Interviewer: What is the target?

Designer: It is a toxin from Sphingomonadales, or possibly one domain of it. The binder is a nanobody.

Interviewer: These are the starting sequences.

Target: MSGYELSPAAERDLEDIWDYTFETWSREQANSYIGDLIAMFGRIADSPLLGVDVSYLRDGYRKQRCGAHLIFYKIAATHVAIIRILHARRDVEAVL

Nanobody: QVQLVETGGGLVQAGGSLRLSCAASGNGFIFYIFGWFRQAPGKQRELVAAITSTGGTDYADSVKGRFTISRDNTKGSVYLQMNSLKPEDTAVYYCAARRLSRLPTDFAYWGRGTQVTVSS

Predicted starting complex, target first:
């Protein structure tokens, strides 16, 4: 069984990304880009070791790039926990 | 929060077709996974079809090949095309939604339901 769950912070990150993309370009582009992120959550859930181990930042964390963003996640007993979705140019150590 | 309203139910002869619609209102349609459930009198409610925000679908074996779920992310609507209807398809059909952020078993938002009756 493959599955994932977003933390409350990751949920807000995703909504903020949709809002930004919508205001900057269009609803169609926002839906498409969010669709790419959601598809990546599924890929991570199917292959949890896909992302790079970043335990040096936070114990047990992994990261996977998708477009302009990095998806930070942990592997839980029965699912993948999506913790944050941060812009790739951001200082992630300060916001994790 | 999302509010769901089903339409399109009715009486139809066996072998016929019916199309159910579910209008979803509220913010964030793209962040929901939708399902159609049905409940016949005296029976437990069962999942008929589900559709993810990226268009992936899943169907109960009893309807596979006869029913098609779809969604229109621009209009904020979900549909169930029901072909080759049988009397055992008679039930109240419910549109349901869960946020993609939750595990698959957590459908939390439900419509009032629409009656589908298939006569022999």
């Amino acid at each position: 069984m493959s599955g994932y769950e977003l933390s409350p912070a990751a949920e807000r990150d995703l909504e903020d990304i949709w809002d930004y993309t919508f205001e900057t370009w269009s609803r169609e582009q926002a839906n498409s880009y969010i669709g790419d992120l959601i598809a990546m959550f599924g890929r991570i859930a199917d292959s949890p070791l896909l992302g790079v181990d970043v335990s040096y930042l936070r114990d047990g964390y992994r990261k996977q790039r998708c477009g302009a963003h990095l998806i930070f996640y942990k592997i839980a007993a029965t699912h993948v926990a999506i913790i944050r979705i941060l812009h790739a140019r951001r200082d992630v150590e300060a916001v994790l | 929060q999302v509010q769901l309203v089903e339409t399109g139910g009715g009486l139809v002869q066996a072998g016929g077709s019916l199309r159910l619609s579910c209008a979803a209102s509220g913010n964030g349609f793209i962040f929901y996974i939708f399902g159609w459930f049905r409940q016949a009198p005296g029976k437990q409610r069962e999942l008929v079809a589900a559709i993810t925000s990226t268009g992936g679908t899943d169907y109960a074996d009893s309807v596979k090949g006869r029913f098609t779920i779809s969604r229109d992310n621009t209009k904020g609507s979900v549909y169930l095309q029901m072909n080759s209807l049988k009397p055992e398809d008679t039930a109240v059909y419910y549109c349901a939604a869960r946020r993609l952020s939750r595990l698959p078993t957590d459908f939390a938002y439900w419509g009032r339901g629409t009656q589908v009756t298939v006569s022999s």

Where is the site?

Designer: It spans a target strand carrying Tyr4, Glu5 and Leu6, and a helical surface with nonpolar residues such as Leu14, Trp18, Ile34 and Ile38 alongside the acidic Glu11, Glu15 and Asp19. Numbering runs sequentially along each chain, not by an antibody scheme. Every structure and binding effect described here is a computed prediction, not a measurement.

Interviewer: What happens with p.Ser101Tyr, in the nanobody's CDR3?

Designer: Predicted affinity decreases sharply. Ser101 forms a backbone hydrogen bond with the target's Leu6, and both touches and hydrogen-bonds to its Glu11. With tyrosine, no reliable binding arrangement emerges. The ring probably cannot fit where the two backbones come so close.

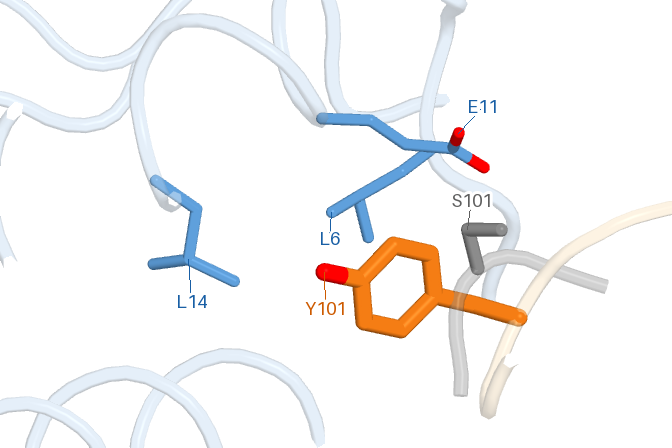
The change p.Ser101Tyr is shown near Leu6, Glu11 and Leu14, with the old side chain gray, the new one orange and target residues blue. Dashes in these pictures mark polar contacts in a single prediction; the text counts only contacts that most of the models share.

Interviewer: And p.Ser101Gly?

Designer: It ranks far better and becomes the current lead. Glycine keeps the backbone bond to Leu6 but gives up serine's contacts with Glu11. The binder's Arg102 now forms a salt bridge with Glu11, while its Arg99 loses one there and its Leu103 leaves the target's His79. Removing the side chain may let the loop settle against the strand and clear the way for Arg102.

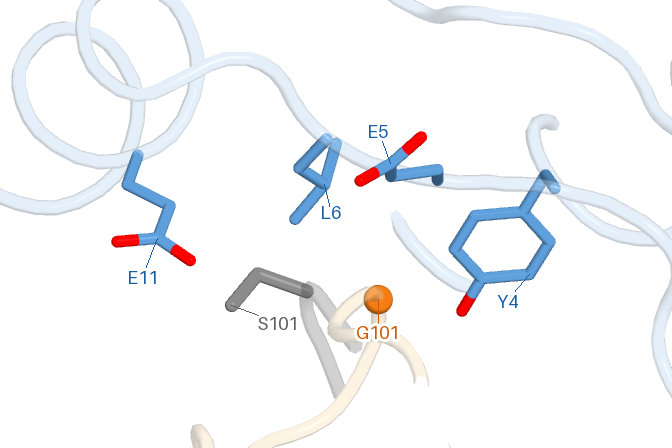
Here p.Ser101Gly appears with the target's Tyr4, Glu5, Leu6 and Glu11.

Interviewer: How does p.Phe31Leu fare, in CDR1?

Designer: It is computed to be strongly unfavorable. Phe31 rests against the target's Leu14, Glu15, Trp18 and Ile34, and the leucine variant cannot be placed with confidence. Leucine is hydrophobic too, but may be too small to span that patch.

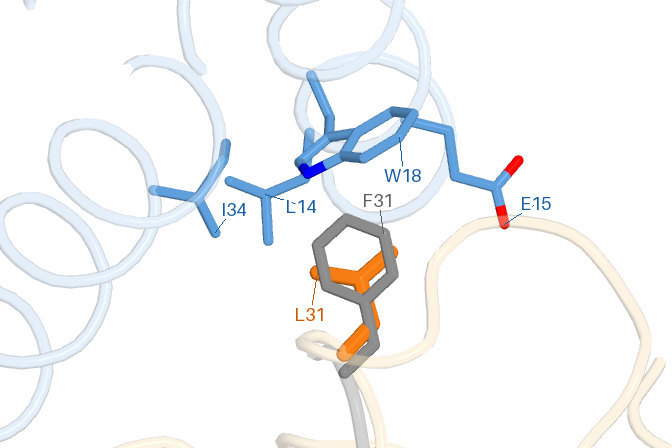
The target's Leu14, Glu15, Trp18 and Ile34 surround p.Phe31Leu.

Interviewer: What about its neighbor, with p.Ile30Val?

Designer: That variant ranks worse. Both side chains touch the target's Ile34, so the contacts alone don't explain it. Valine is a carbon shorter and perhaps fits less snugly.

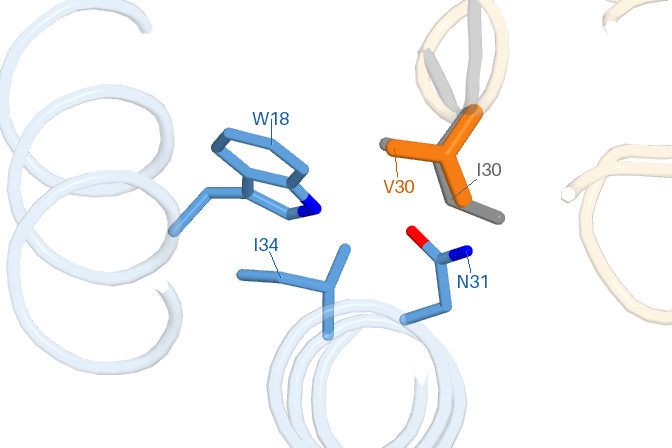
This view shows p.Ile30Val with the target's Trp18, Asn31 and Ile34.

Interviewer: What does p.Phe31Ile do?

Designer: The modelled interface deteriorates badly, leaving no dependable pose. Isoleucine branches close to the backbone and has no flat face, so it probably cannot replace the ring between the target's Leu14, Trp18 and Ile34.

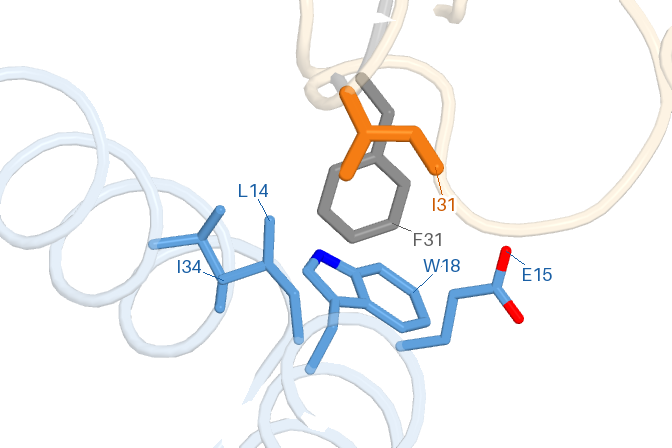
The change p.Phe31Ile is drawn among the target's Leu14, Glu15, Trp18 and Ile34.

Interviewer: Back in CDR3, what follows from p.Leu100Lys?

Designer: A large decrease in predicted affinity. In the current lead, Leu100 nestles against the target's Tyr4 and Ile38; with lysine, the complex is no longer confidently modelled. Burying a charge among those hydrophobic side chains is likely to be costly, even with acidic residues elsewhere in the site.

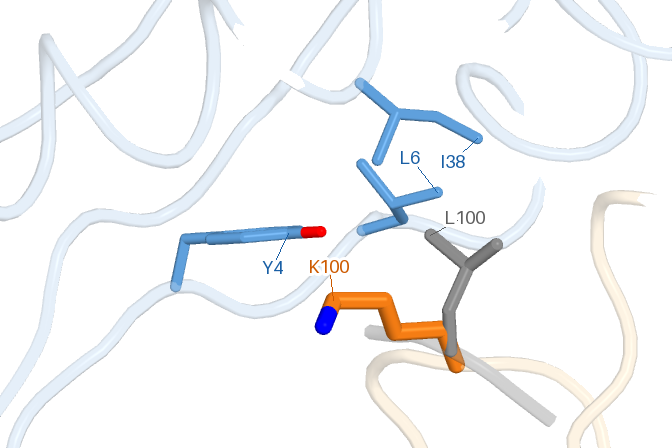
The target's Tyr4, Leu6 and Ile38 frame p.Leu100Lys.

Interviewer: And p.Ser53Ala, in CDR2?

Designer: It ranks about the same, so the current lead stays. Serine and alanine both touch the target's Ile38. The hydroxyl apparently adds little beside that nonpolar partner.

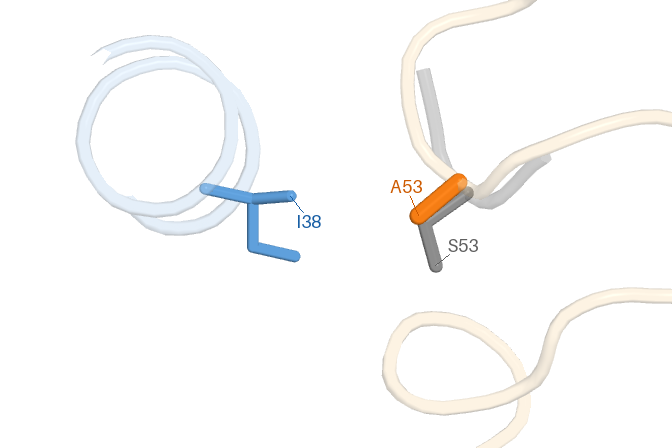
Here p.Ser53Ala is shown beside the target's Ile38.

Interviewer: What is the result of p.Gly101Leu?

Designer: It ranks far worse. Gly101 makes the backbone bond to the target's Leu6, whereas leucine yields no trustworthy pose. With glycine ahead of serine, and both tyrosine and leucine far behind, this position seems to have very little room.

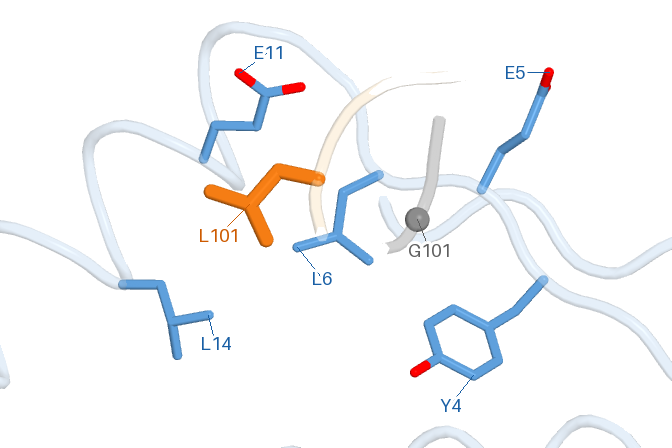
This close-up places p.Gly101Leu among the target's Tyr4, Glu5, Leu6, Glu11 and Leu14.

Interviewer: How about p.Ser53Val?

Designer: The change is computed to be unfavorable. Valine still touches the target's Ile38, but contacts shift elsewhere: the binder's Phe31 loses Ile34, while its Ile30 gains Trp18 and its Leu103 regains His79. Since alanine is tolerated, valine's extra bulk may be nudging the nanobody out of its preferred seat.

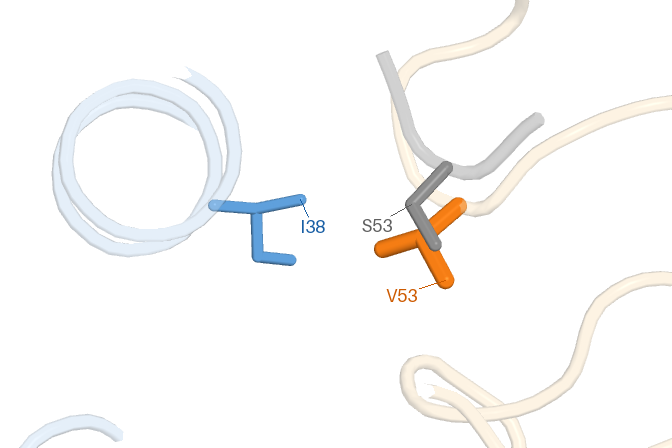
The change p.Ser53Val appears next to the target's Ile38.

Interviewer: What comes of p.Leu100Phe?

Designer: Predicted affinity decreases steeply, although the ring touches more of the target. It keeps leucine's partners, Tyr4 and Ile38, and adds Leu6, Leu14 and Phe41. Those contacts don't account for the loss. The ring may crowd a space that leucine fits, so touching more need not mean fitting better.

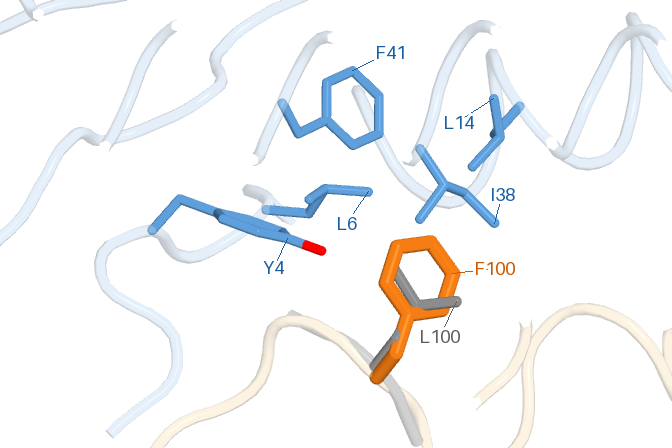
The target's Tyr4, Leu6, Leu14, Ile38 and Phe41 are drawn around p.Leu100Phe.

Interviewer: And p.Arg102Gln, further along that loop?

Designer: The modelled interface deteriorates. Arg102 lies against the target's Glu11 and forms a salt bridge with it, while glutamine offers only a hydrogen bond. That suggests the positive charge, and perhaps arginine's length, matter here.

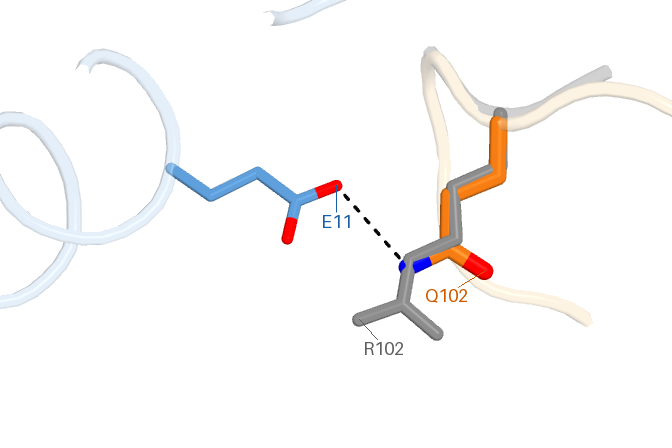
This view pairs p.Arg102Gln with the target's Glu11.

Interviewer: Where does p.Phe31Val land?

Designer: It ranks far worse than the current lead, and its placement on the target is uncertain. Valine is smaller even than leucine or isoleucine, and presumably leaves much of the ring's space beside the target's Leu14 and Trp18 empty.

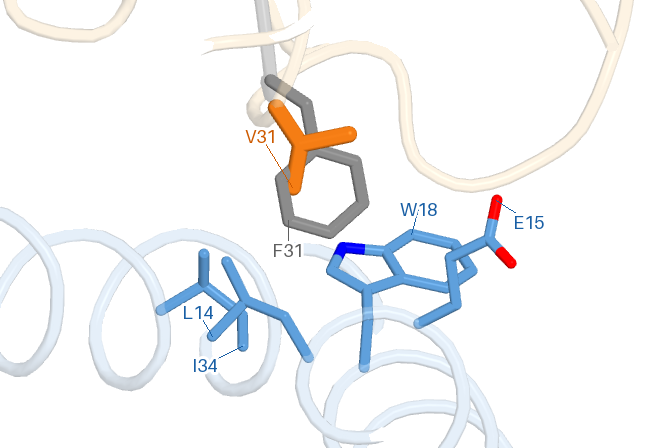
Here p.Phe31Val sits among the target's Leu14, Glu15, Trp18 and Ile34.

Interviewer: What does p.Ile30Trp bring?

Designer: A large decrease in predicted affinity. Isoleucine's contact with the target's Ile34 gives way to a complex with no well-defined arrangement. Tryptophan is probably too bulky and valine too short, which points to a preference for a medium-sized side chain.

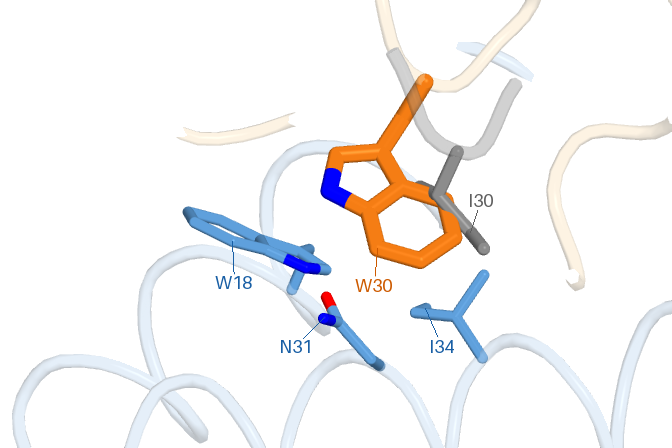
The change p.Ile30Trp is shown with the target's Trp18, Asn31 and Ile34.

Interviewer: And p.Phe31Lys?

Designer: It is computed to be highly unfavorable, again without a credible pose. Lysine could in principle pair with the target's Glu15, but the ring's other partners, Leu14, Trp18 and Ile34, are hydrophobic. Given the aliphatic variants as well, the position appears to need a broad aromatic surface.

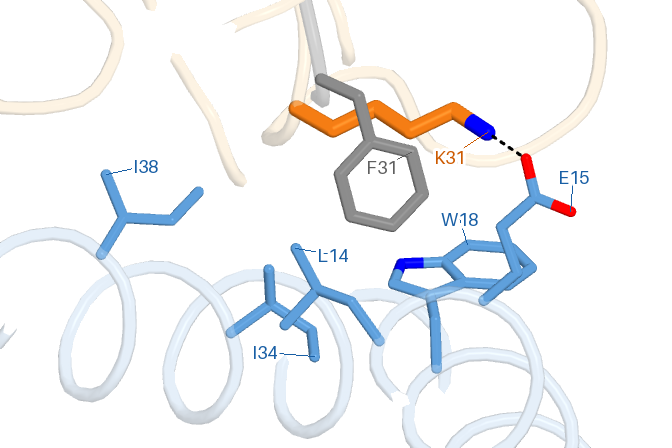
The target's Leu14, Glu15, Trp18, Ile34 and Ile38 accompany p.Phe31Lys.

Interviewer: What about p.Thr105Ser, in CDR3?

Designer: Predicted affinity is essentially unchanged, and threonine stays. Thr105 only grazes the target's Met1, and serine has no lasting contact, though the binder's Leu103 picks up His79 again. The position looks peripheral.

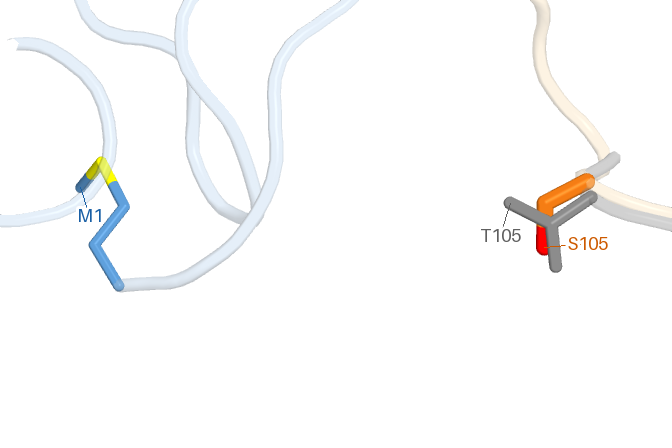
This close-up shows p.Thr105Ser and the target's Met1.

Interviewer: How does p.Thr54Leu do, in CDR2?

Designer: The modelled interface improves, and this variant becomes the current lead, keeping Gly101. Thr54 touches the target's Gly35 and Ile38; leucine retains both and extends to Ala39. The small glycine and alanine leave an open, nonpolar stretch of helix, which a longer hydrophobic side chain plausibly covers better.

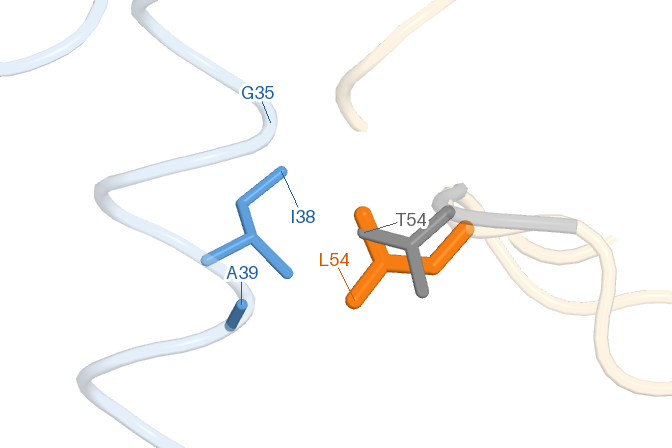
Here p.Thr54Leu is drawn with the target's Gly35, Ile38 and Ala39.

Interviewer: With Leu54 in place, what does p.Leu100Lys do?

Designer: It again ranks far worse. Leucine's fit against the target's Tyr4 and Ile38 is lost, with no reliable pose in its place. The gain in CDR2 does not appear to offset a charge at this hydrophobic spot.

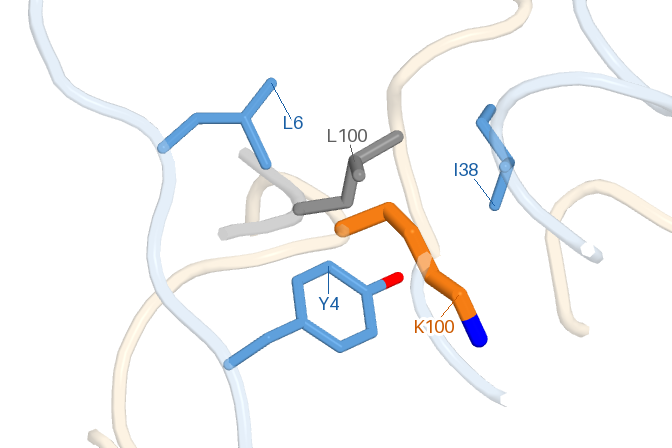
The change p.Leu100Lys is seen with the target's Tyr4, Leu6 and Ile38.

Interviewer: And p.Gly28Tyr, in CDR1?

Designer: Predicted affinity increases, making this the current lead. Gly28 has no persistent contact with the target. Tyrosine lies against its Glu15, Trp18 and Asp19 and hydrogen-bonds to Asp19. A ring with a polar tip suits such a mixed surface, and probably helps by extending the interface along the helix.

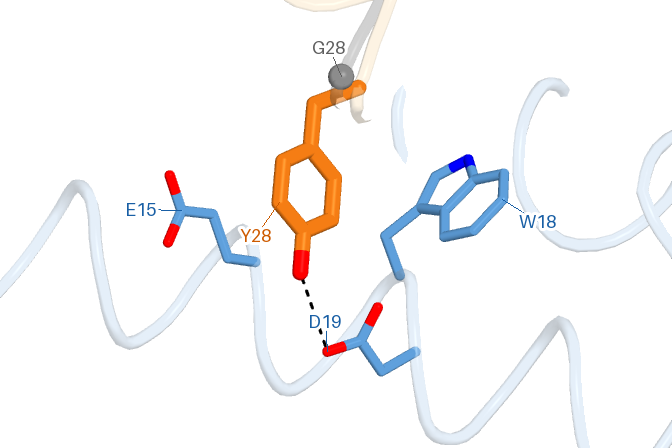
The target's Glu15, Trp18 and Asp19 are shown around p.Gly28Tyr.

Interviewer: Which design comes out best overall?

Designer: The one carrying p.Gly28Tyr + p.Thr54Leu + p.Ser101Gly. It ranks far better than the starting nanobody, and its interface is predicted with confidence.

Its sequence is: QVQLVETGGGLVQAGGSLRLSCAASGNYFIFYIFGWFRQAPGKQRELVAAITSLGGTDYADSVKGRFTISRDNTKGSVYLQMNSLKPEDTAVYYCAARRLGRLPTDFAYWGRGTQVTVSS

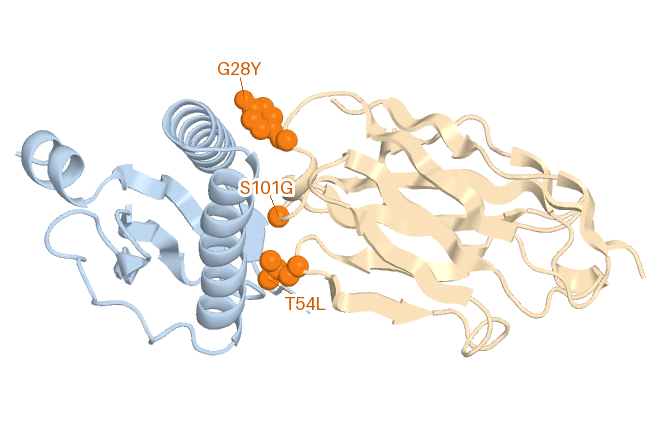
The whole final complex has the target in pale blue and the binder in pale orange, with side chains that differ from the start as orange spheres.

Interviewer: So what does this target want from a binder?

Designer: The predictions favor closely fitted hydrophobic side chains at the center. On the binder, that means Phe31 against the target's Leu14, Glu15 and Ile34, Ile30 against Ile34, and Leu100 against Tyr4, Leu6 and Ile38. They also favor glycine at binder position 101, where the backbone bonds to the target's Leu6, and a positive Arg102 paired with its Glu11. The binder's Arg99 meets Glu15 and its Leu103 meets Glu5 and His79, though neither is tested by a change.

At the edges, the predictions favor added reach: a hydrophobic Leu54 over the target's Gly35, Ile38 and Ala39, and an aromatic, hydrogen-bonding Tyr28 beside its Trp18 and Asp19. Binder position 53 accepts serine or alanine, and position 105 threonine or serine. The predictions argue against bulk at binder positions 53 and 101, larger aromatic residues at 30 and 100, shortening Ile30, removing the ring at 31 or the charge at 102, and putting lysine into the hydrophobic center.